The surface covered by this nanobody lay on the transcription-repair coupling factor of Gammaproteobacteria, and comprised a largely hydrophobic helix face, a short strand and the neighbouring loops.

Target sequence: MEMLEQAVEALKEGKEPSLDDLLREQTEVELRIPALLPEDYIPDINTRLSLYKRIASVGNDGQLTELKVELIDRFGPLPDATKNLLEVSKIKLSAANIKVDKVEAHEKGGFIEFYPDADINPMYLVKLLQTEPQKYAMDGPTKIKFMQSLVDRRDRINFVHNLIERFAQNRAA

Starting nanobody: QVQLQESGGGLVQAGGSLRLSCAASGSISDIYILTWYRQAPGKQREWVATMYSGYPNNYASSVEGRFTLSRDNAKNTVYLQMNSLKPEDTAVYYCNLKDSNGNYWGQGTQVTVSS

In silico complex, binder last:
Amino acid sequence: MEMLEQAVEALKEGKEPSLDDLLREQTEVELRIPALLPEDYIPDINTRLSLYKRIASVGNDGQLTELKVELIDRFGPLPDATKNLLEVSKIKLSAANIKVDKVEAHEKGGFIEFYPDADINPMYLVKLLQTEPQKYAMDGPTKIKFMQSLVDRRDRINFVHNLIERFAQNRAA
Amino acid sequence: QVQLQESGGGLVQAGGSLRLSCAASGSISDIYILTWYRQAPGKQREWVATMYSGYPNNYASSVEGRFTLSRDNAKNTVYLQMNSLKPEDTAVYYCNLKDSNGNYWGQGTQVTVSS
């Protein structure tokens, strides 16, 4: 209810609702890329709001794939911003699985911040820090910064997703 | 399995010093992350400092230059030396240890800094 009201208020003010605002207890992912359902792709405001809520509510990759097929069937080929919206949703699923609180990325790098109760494997973390010290650094107990050029939006998405998957594959027993 | 015990808290005047200890009992991995947190009444838990095996120690900006982590491997103990204490440092201090087998918390030790 509250998420729908916030999204409706944003759209009435001519703003696009963020995926994070539509979900309460969600991992926050900010990649500084266009990630939305454009008005010229889906003109009806209520349809966009319903789809934002459905995208934000997916629990696995299968449901996300089903939504992707539905979008193409109903509205045609995905705009780049909608492809990005689906990729951000996929990253959120993977990040939530390993108790990530927030991910940010921009043209020069970003960070992953875990909840304190996340089962981060210290051996894997120390390996990254020692073998690639110009690329990774710690900022607090559970926030790892990454430093590299991520100007290309596809590279940024892929880098963030792959890093999250590596932490998932190497989490503590 | 692993049990953590904080000690060394107490009452001290502003400008004073205390040394907190976090002693681990049981079997811990050679590589671990040990973090000090603190929590004042009515406030959220706040990060203070982190010791990483094989990486430089890291400190919150509010304590950097005043607090120092060190360890005694023979005693499986990590210390937090707290100098130039301020009333704002008043809190219960907790240690947290992560290793490849688990994530462990101590029960906390009270630090009170009077003006």

Residues were numbered sequentially along each chain, without an antibody numbering scheme. On the target, the helix face ran from P122 to Q130 and the strand from A137 to G140, followed by a loop bearing P141. The P116–N121 loop and the C-terminal A172 and A173 completed the site.

Each trial changed the template, meaning the best design so far. All structures and outcomes here were computed, so they are plausible predictions that no measurement has confirmed.

## Trial 1: T35V+Y52F

With T35V in CDR1 and Y52F in CDR2, the modelled interface deteriorated sharply. The binder's T35 had rested against target P141, while its Y52 lay against M138 and hydrogen-bonded to the G140 backbone. Each change removed a hydroxyl, and the variant could not be placed reliably. The lost Y52 bond was a plausible cause, though T35V may have contributed.

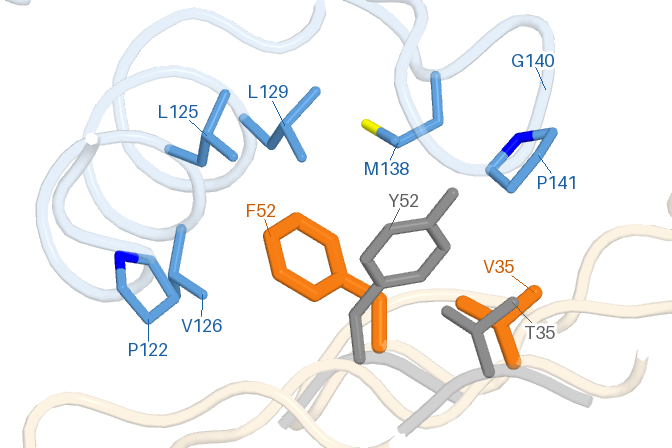
Y52F and T35V near target M138, G140 and P141, with old side chains gray, new ones orange and target residues blue. Throughout, dashed lines are the polar contacts of just the one model drawn; the text follows the consensus of the predictions, so the two can differ.

## Trial 2: T50V

The CDR2 change T50V improved the modelled interface and was carried forward. Threonine had contacted target P141, whereas valine fitted against both G140 and P141. Exchanging a hydroxyl for a methyl group probably suited the nonpolar proline ring and the glycine beside it.

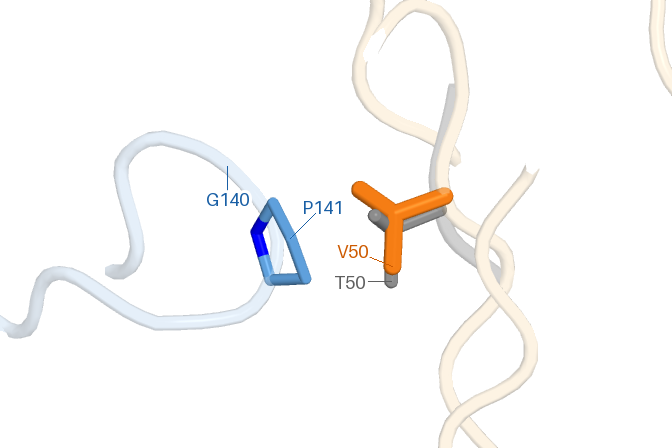
T50V beside target G140 and P141.

## Trial 3: I31A+Y32F

I31A+Y32F, both in CDR1, improved the modelled interface and joined the template. Alanine kept isoleucine's contacts with target P122 and M123 but no longer reached V126. Binder residue 32 only grazed P122 before and after, and the backbone hydrogen bond between binder S100 and target A173 disappeared. These contacts did not explain the gain, and neither change could be credited alone.

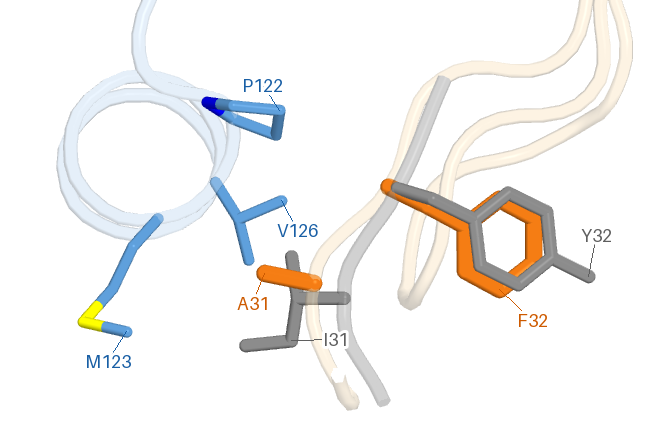
I31A and Y32F near target P122, M123 and V126.

## Trial 4: N58S

After N58S in CDR2, the modelled interface held roughly level, and the template was retained. Asparagine had hydrogen-bonded to the target's M138 backbone, but the shorter serine made no lasting contact. The bond between binder S100 and target A173 returned. Either that compensated, or the asparagine had contributed little.

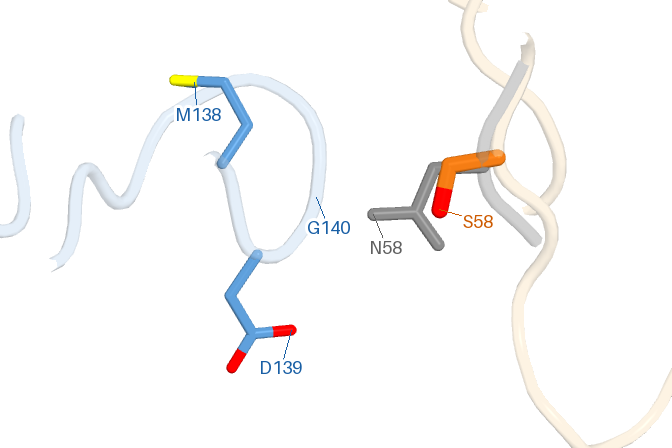
N58S near target M138, D139 and G140.

## Trial 5: Y52D+S100P

Combining Y52D in CDR2 with S100P in CDR3 made the modelled interface deteriorate severely. No dependable binding arrangement emerged. Aspartate offered a short, charged side chain where tyrosine had covered target M138 and bonded to G140. Proline constrained the backbone where serine had skimmed target N121, P122, A172 and A173. Either change could have been disruptive.

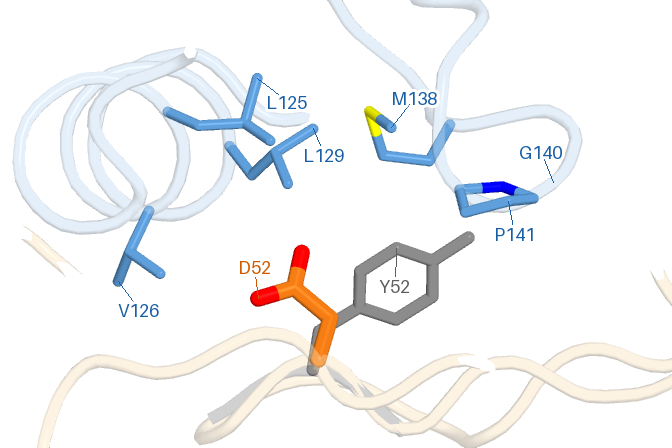
Y52D near target L125, M138 and G140, with the variant laid onto the earlier design's pose.

## Trial 6: I33Y+Y52L

Under I33Y in CDR1 and Y52L in CDR2, the modelled interface deteriorated greatly. The larger residue 33 extended its contact from target P122 to I120 and P141. Leucine touched target L125 and V126 as well as M138, but could not make tyrosine's hydrogen bond to G140. Binder N58 gained a bond to the G140 backbone, while binder N103 lost its bond to the P116 backbone. Broader hydrophobic contact apparently did not make up for what was disturbed.

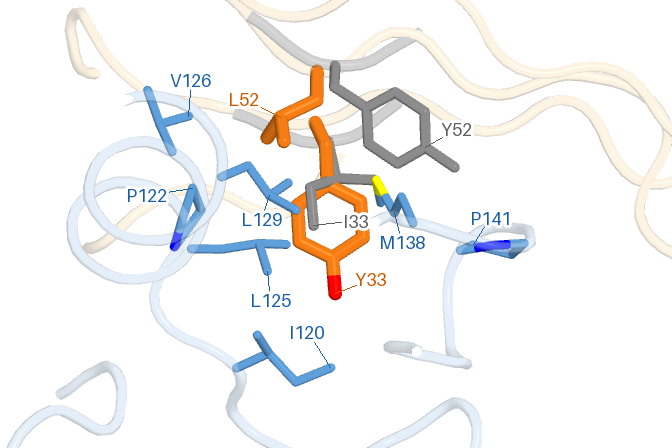
Y52L and I33Y among target I120, P122, L125, V126, M138 and P141.

## Trial 7: I33K+Y52L

The pair I33K+Y52L caused a steep deterioration of the modelled interface. Lysine introduced a charge where isoleucine had met the nonpolar ring of target P122, and leucine removed the hydroxyl that bonded to G140. Both were plausible liabilities, but the variant's position was too uncertain for new contacts to be read.

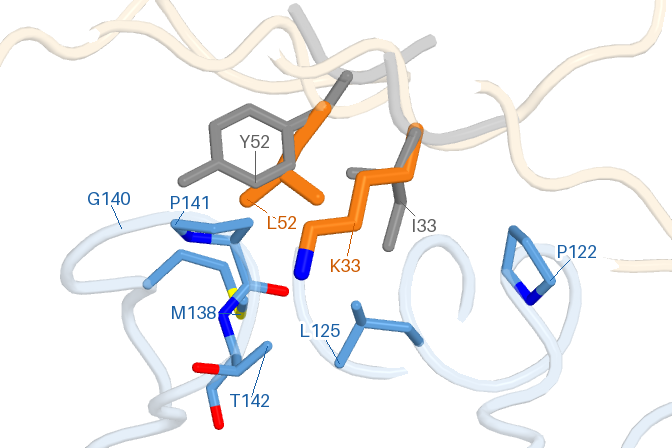
I33K and Y52L near target P122, M138 and G140, with the variant superimposed on the earlier design's pose.

## Trial 8: Y55M

The modelled interface deteriorated with Y55M in CDR2. Tyrosine had lain against target L129 and M138 and hydrogen-bonded to the M138 backbone. Methionine touched only the helix, at V126, L129 and Q130. This suggested that tyrosine's value lay in bridging helix and strand.

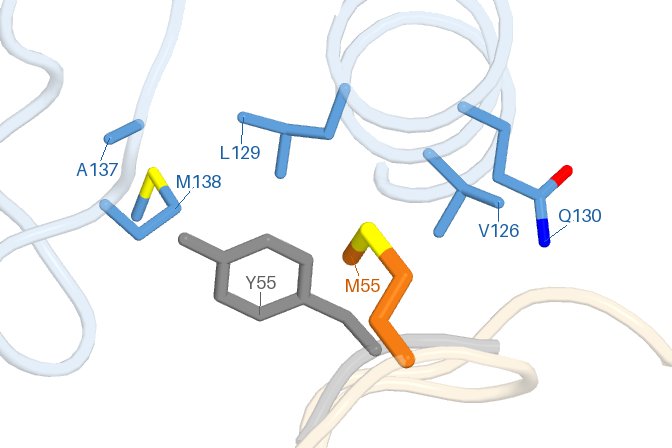
Y55M near target V126, L129, Q130 and M138.

## Trial 9: Y55V+N58M

Y55V+N58M, both in CDR2, made the modelled interface deteriorate. Valine retained only the contact with target L129. Methionine lay against target M138 and D139, without asparagine's hydrogen bond. Neither new side chain could bond to the M138 backbone, which may explain the decline, although their shares could not be separated.

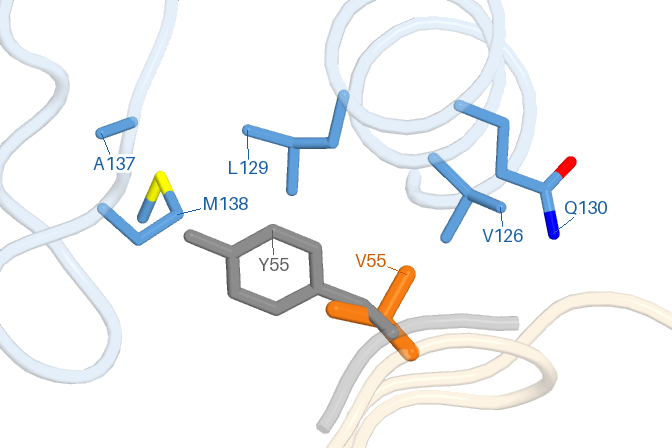
Y55V near target V126, L129 and M138.

## Trial 10: S100T

S100T in CDR3 left the modelled interface essentially unchanged and was not kept. Serine had brushed target N121, P122, A172 and A173, while threonine, with its extra methyl group, settled against M123. That contact brought no evident benefit.

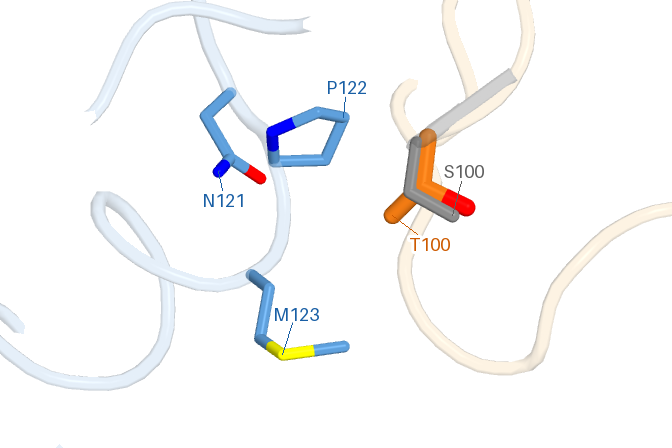
S100T beside target N121, P122 and M123.

## Trial 11: S53G

With S53G in CDR2, the modelled interface stayed much the same, as did the template. Both serine and glycine made only glancing contact with target V126, so the serine side chain seemed to add little.

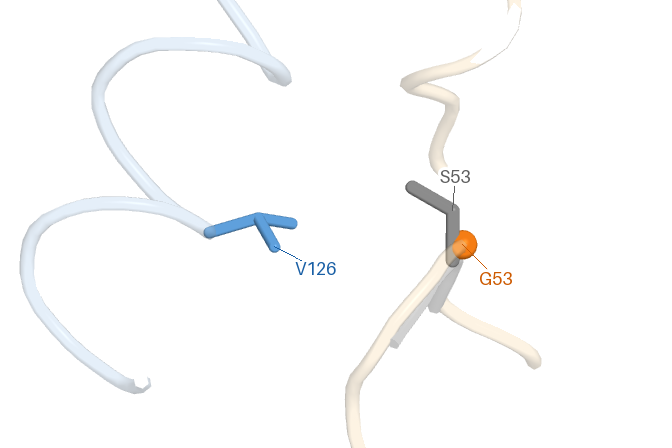
S53G next to target V126.

## Trial 12: N58Q+D99L

When N58Q in CDR2 was joined by D99L in CDR3, the modelled interface improved, and both entered the template. The longer glutamine kept the hydrogen bond to the target's M138 backbone, added another to the G140 backbone and rested against M138. Leucine removed a charge near target P122 and A172, touching them and now I120 only lightly.

Elsewhere, binder K98 gained contact with target I120 and a bond to the A118 backbone, and binder S100 regained its bond to A173. Better reach at the strand and a better seated CDR3 could both have helped.

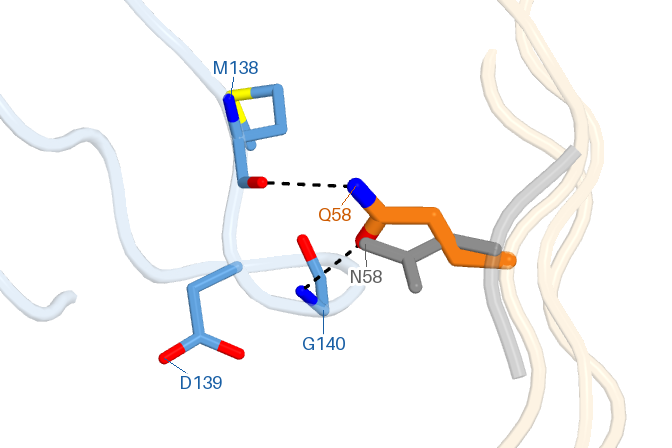
N58Q alongside target M138, D139 and G140.

## Trial 13: Q58F

The single change Q58F led the modelled interface to deteriorate. Phenylalanine lay against target M138 and D139 but could not reproduce glutamine's hydrogen bonds. Binder I33 also lost contact with target L125, and the binder's G54 backbone lost its bond to Q130. Since serine had earlier replaced asparagine without penalty, the ring's bulk may have mattered alongside the missing bonds.

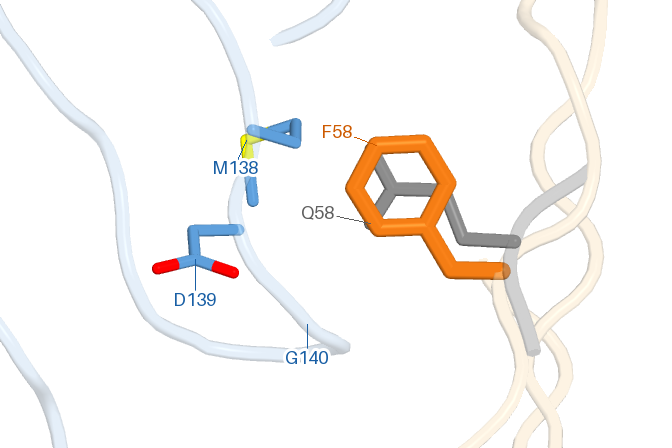
Q58F against target M138, D139 and G140.

## Trial 14: V50T

On the reversion V50T, the modelled interface deteriorated. Valine's snug fit against target G140 and P141 shrank to a faint touch on P141, although the binder's framework Y37 gained contact with that proline. This mirrored trial 2 and supported a preference for a nonpolar side chain here.

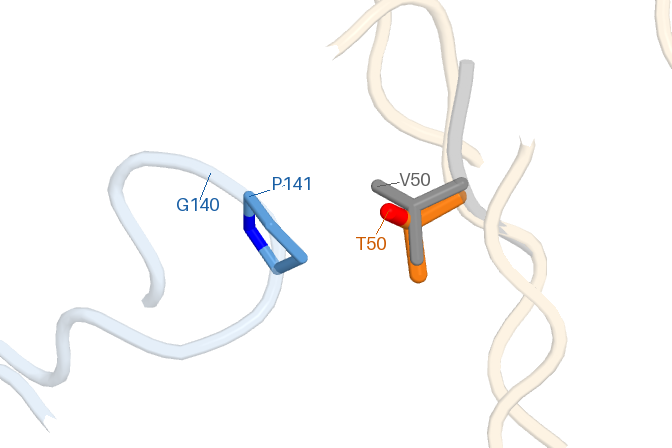
V50T near target G140 and P141.

## Trial 15: I33K+Y52S

I33K+Y52S brought a large deterioration of the modelled interface. The variant had no trustworthy placement. Binder I33 had been touching target P122 and L125, hydrophobic partners poorly suited to lysine's charge. Serine kept a hydroxyl at position 52, but was probably too short to cover target M138 or reach G140.

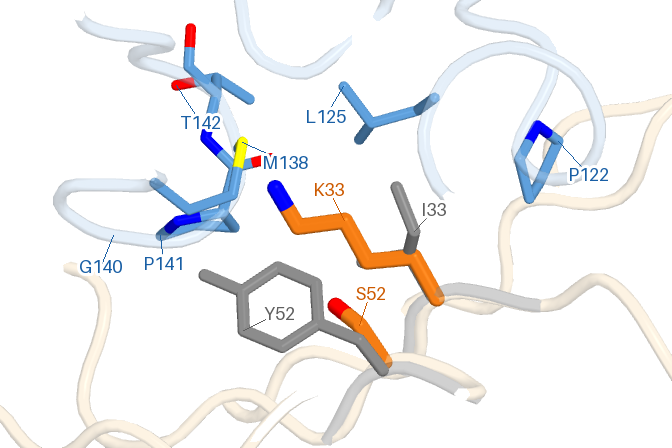
I33K and Y52S near target P122, L125, M138 and G140, with the variant overlaid on the earlier design's pose.

## Trial 16: Y52T+K98I

With Y52T in CDR2 and K98I in CDR3, the modelled interface deteriorated drastically. The binder's position could not be established. Threonine lacked tyrosine's ring and reach toward target M138 and G140. Lysine had lain along target I120 and hydrogen-bonded to the backbone of P116 and A118, bonds that an isoleucine side chain cannot form. Either loss might have been responsible.

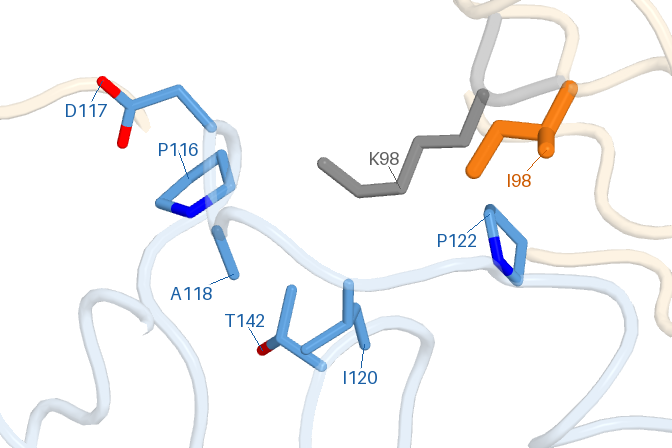
K98I near target P116, A118 and I120.

## What the target favored

The best design came from trial 12 and carried I31A+Y32F+T50V+N58Q+D99L. Its modelled interface was confidently predicted and greatly improved over the starting one.

Final nanobody: QVQLQESGGGLVQAGGSLRLSCAASGSISDAFILTWYRQAPGKQREWVAVMYSGYPNQYASSVEGRFTLSRDNAKNTVYLQMNSLKPEDTAVYYCNLKLSNGNYWGQGTQVTVSS

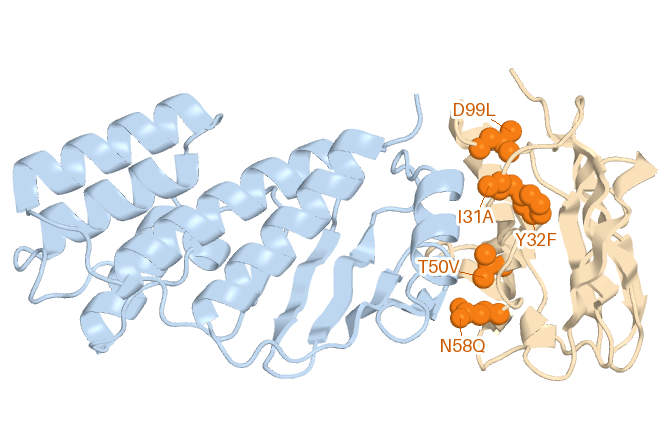
The whole final complex, with the target pale blue, the binder pale orange and side chains that differ from the start as orange spheres.

At the target's strand, the predictions favored side chains that combined close contact with hydrogen bonds to the backbone: binder Y52 for G140, Y55 for M138 and Q58 for both. Every variant lacking Y52 fared far worse, though each also carried another change. Y55 had direct support from a single substitution, as did glutamine over phenylalanine at position 58.

Nonpolar surfaces favored nonpolar partners of modest size. Binder V50, the clearest isolated gain, covered target G140 and P141 together with framework W47, while A31 and I33 met the helix around P122. In CDR3, the long K98 and the polar N103 bonded to the backbone of the target's P116–A118 stretch, though neither was tested alone. Binder positions 53 and 100 tolerated the small changes tried.

The predictions argued against threonine at binder position 50, a bulky ring at 58 and aliphatic replacements for Y55. With less certainty, they also discouraged lysine or tyrosine at 33 and any replacement of Y52 or K98.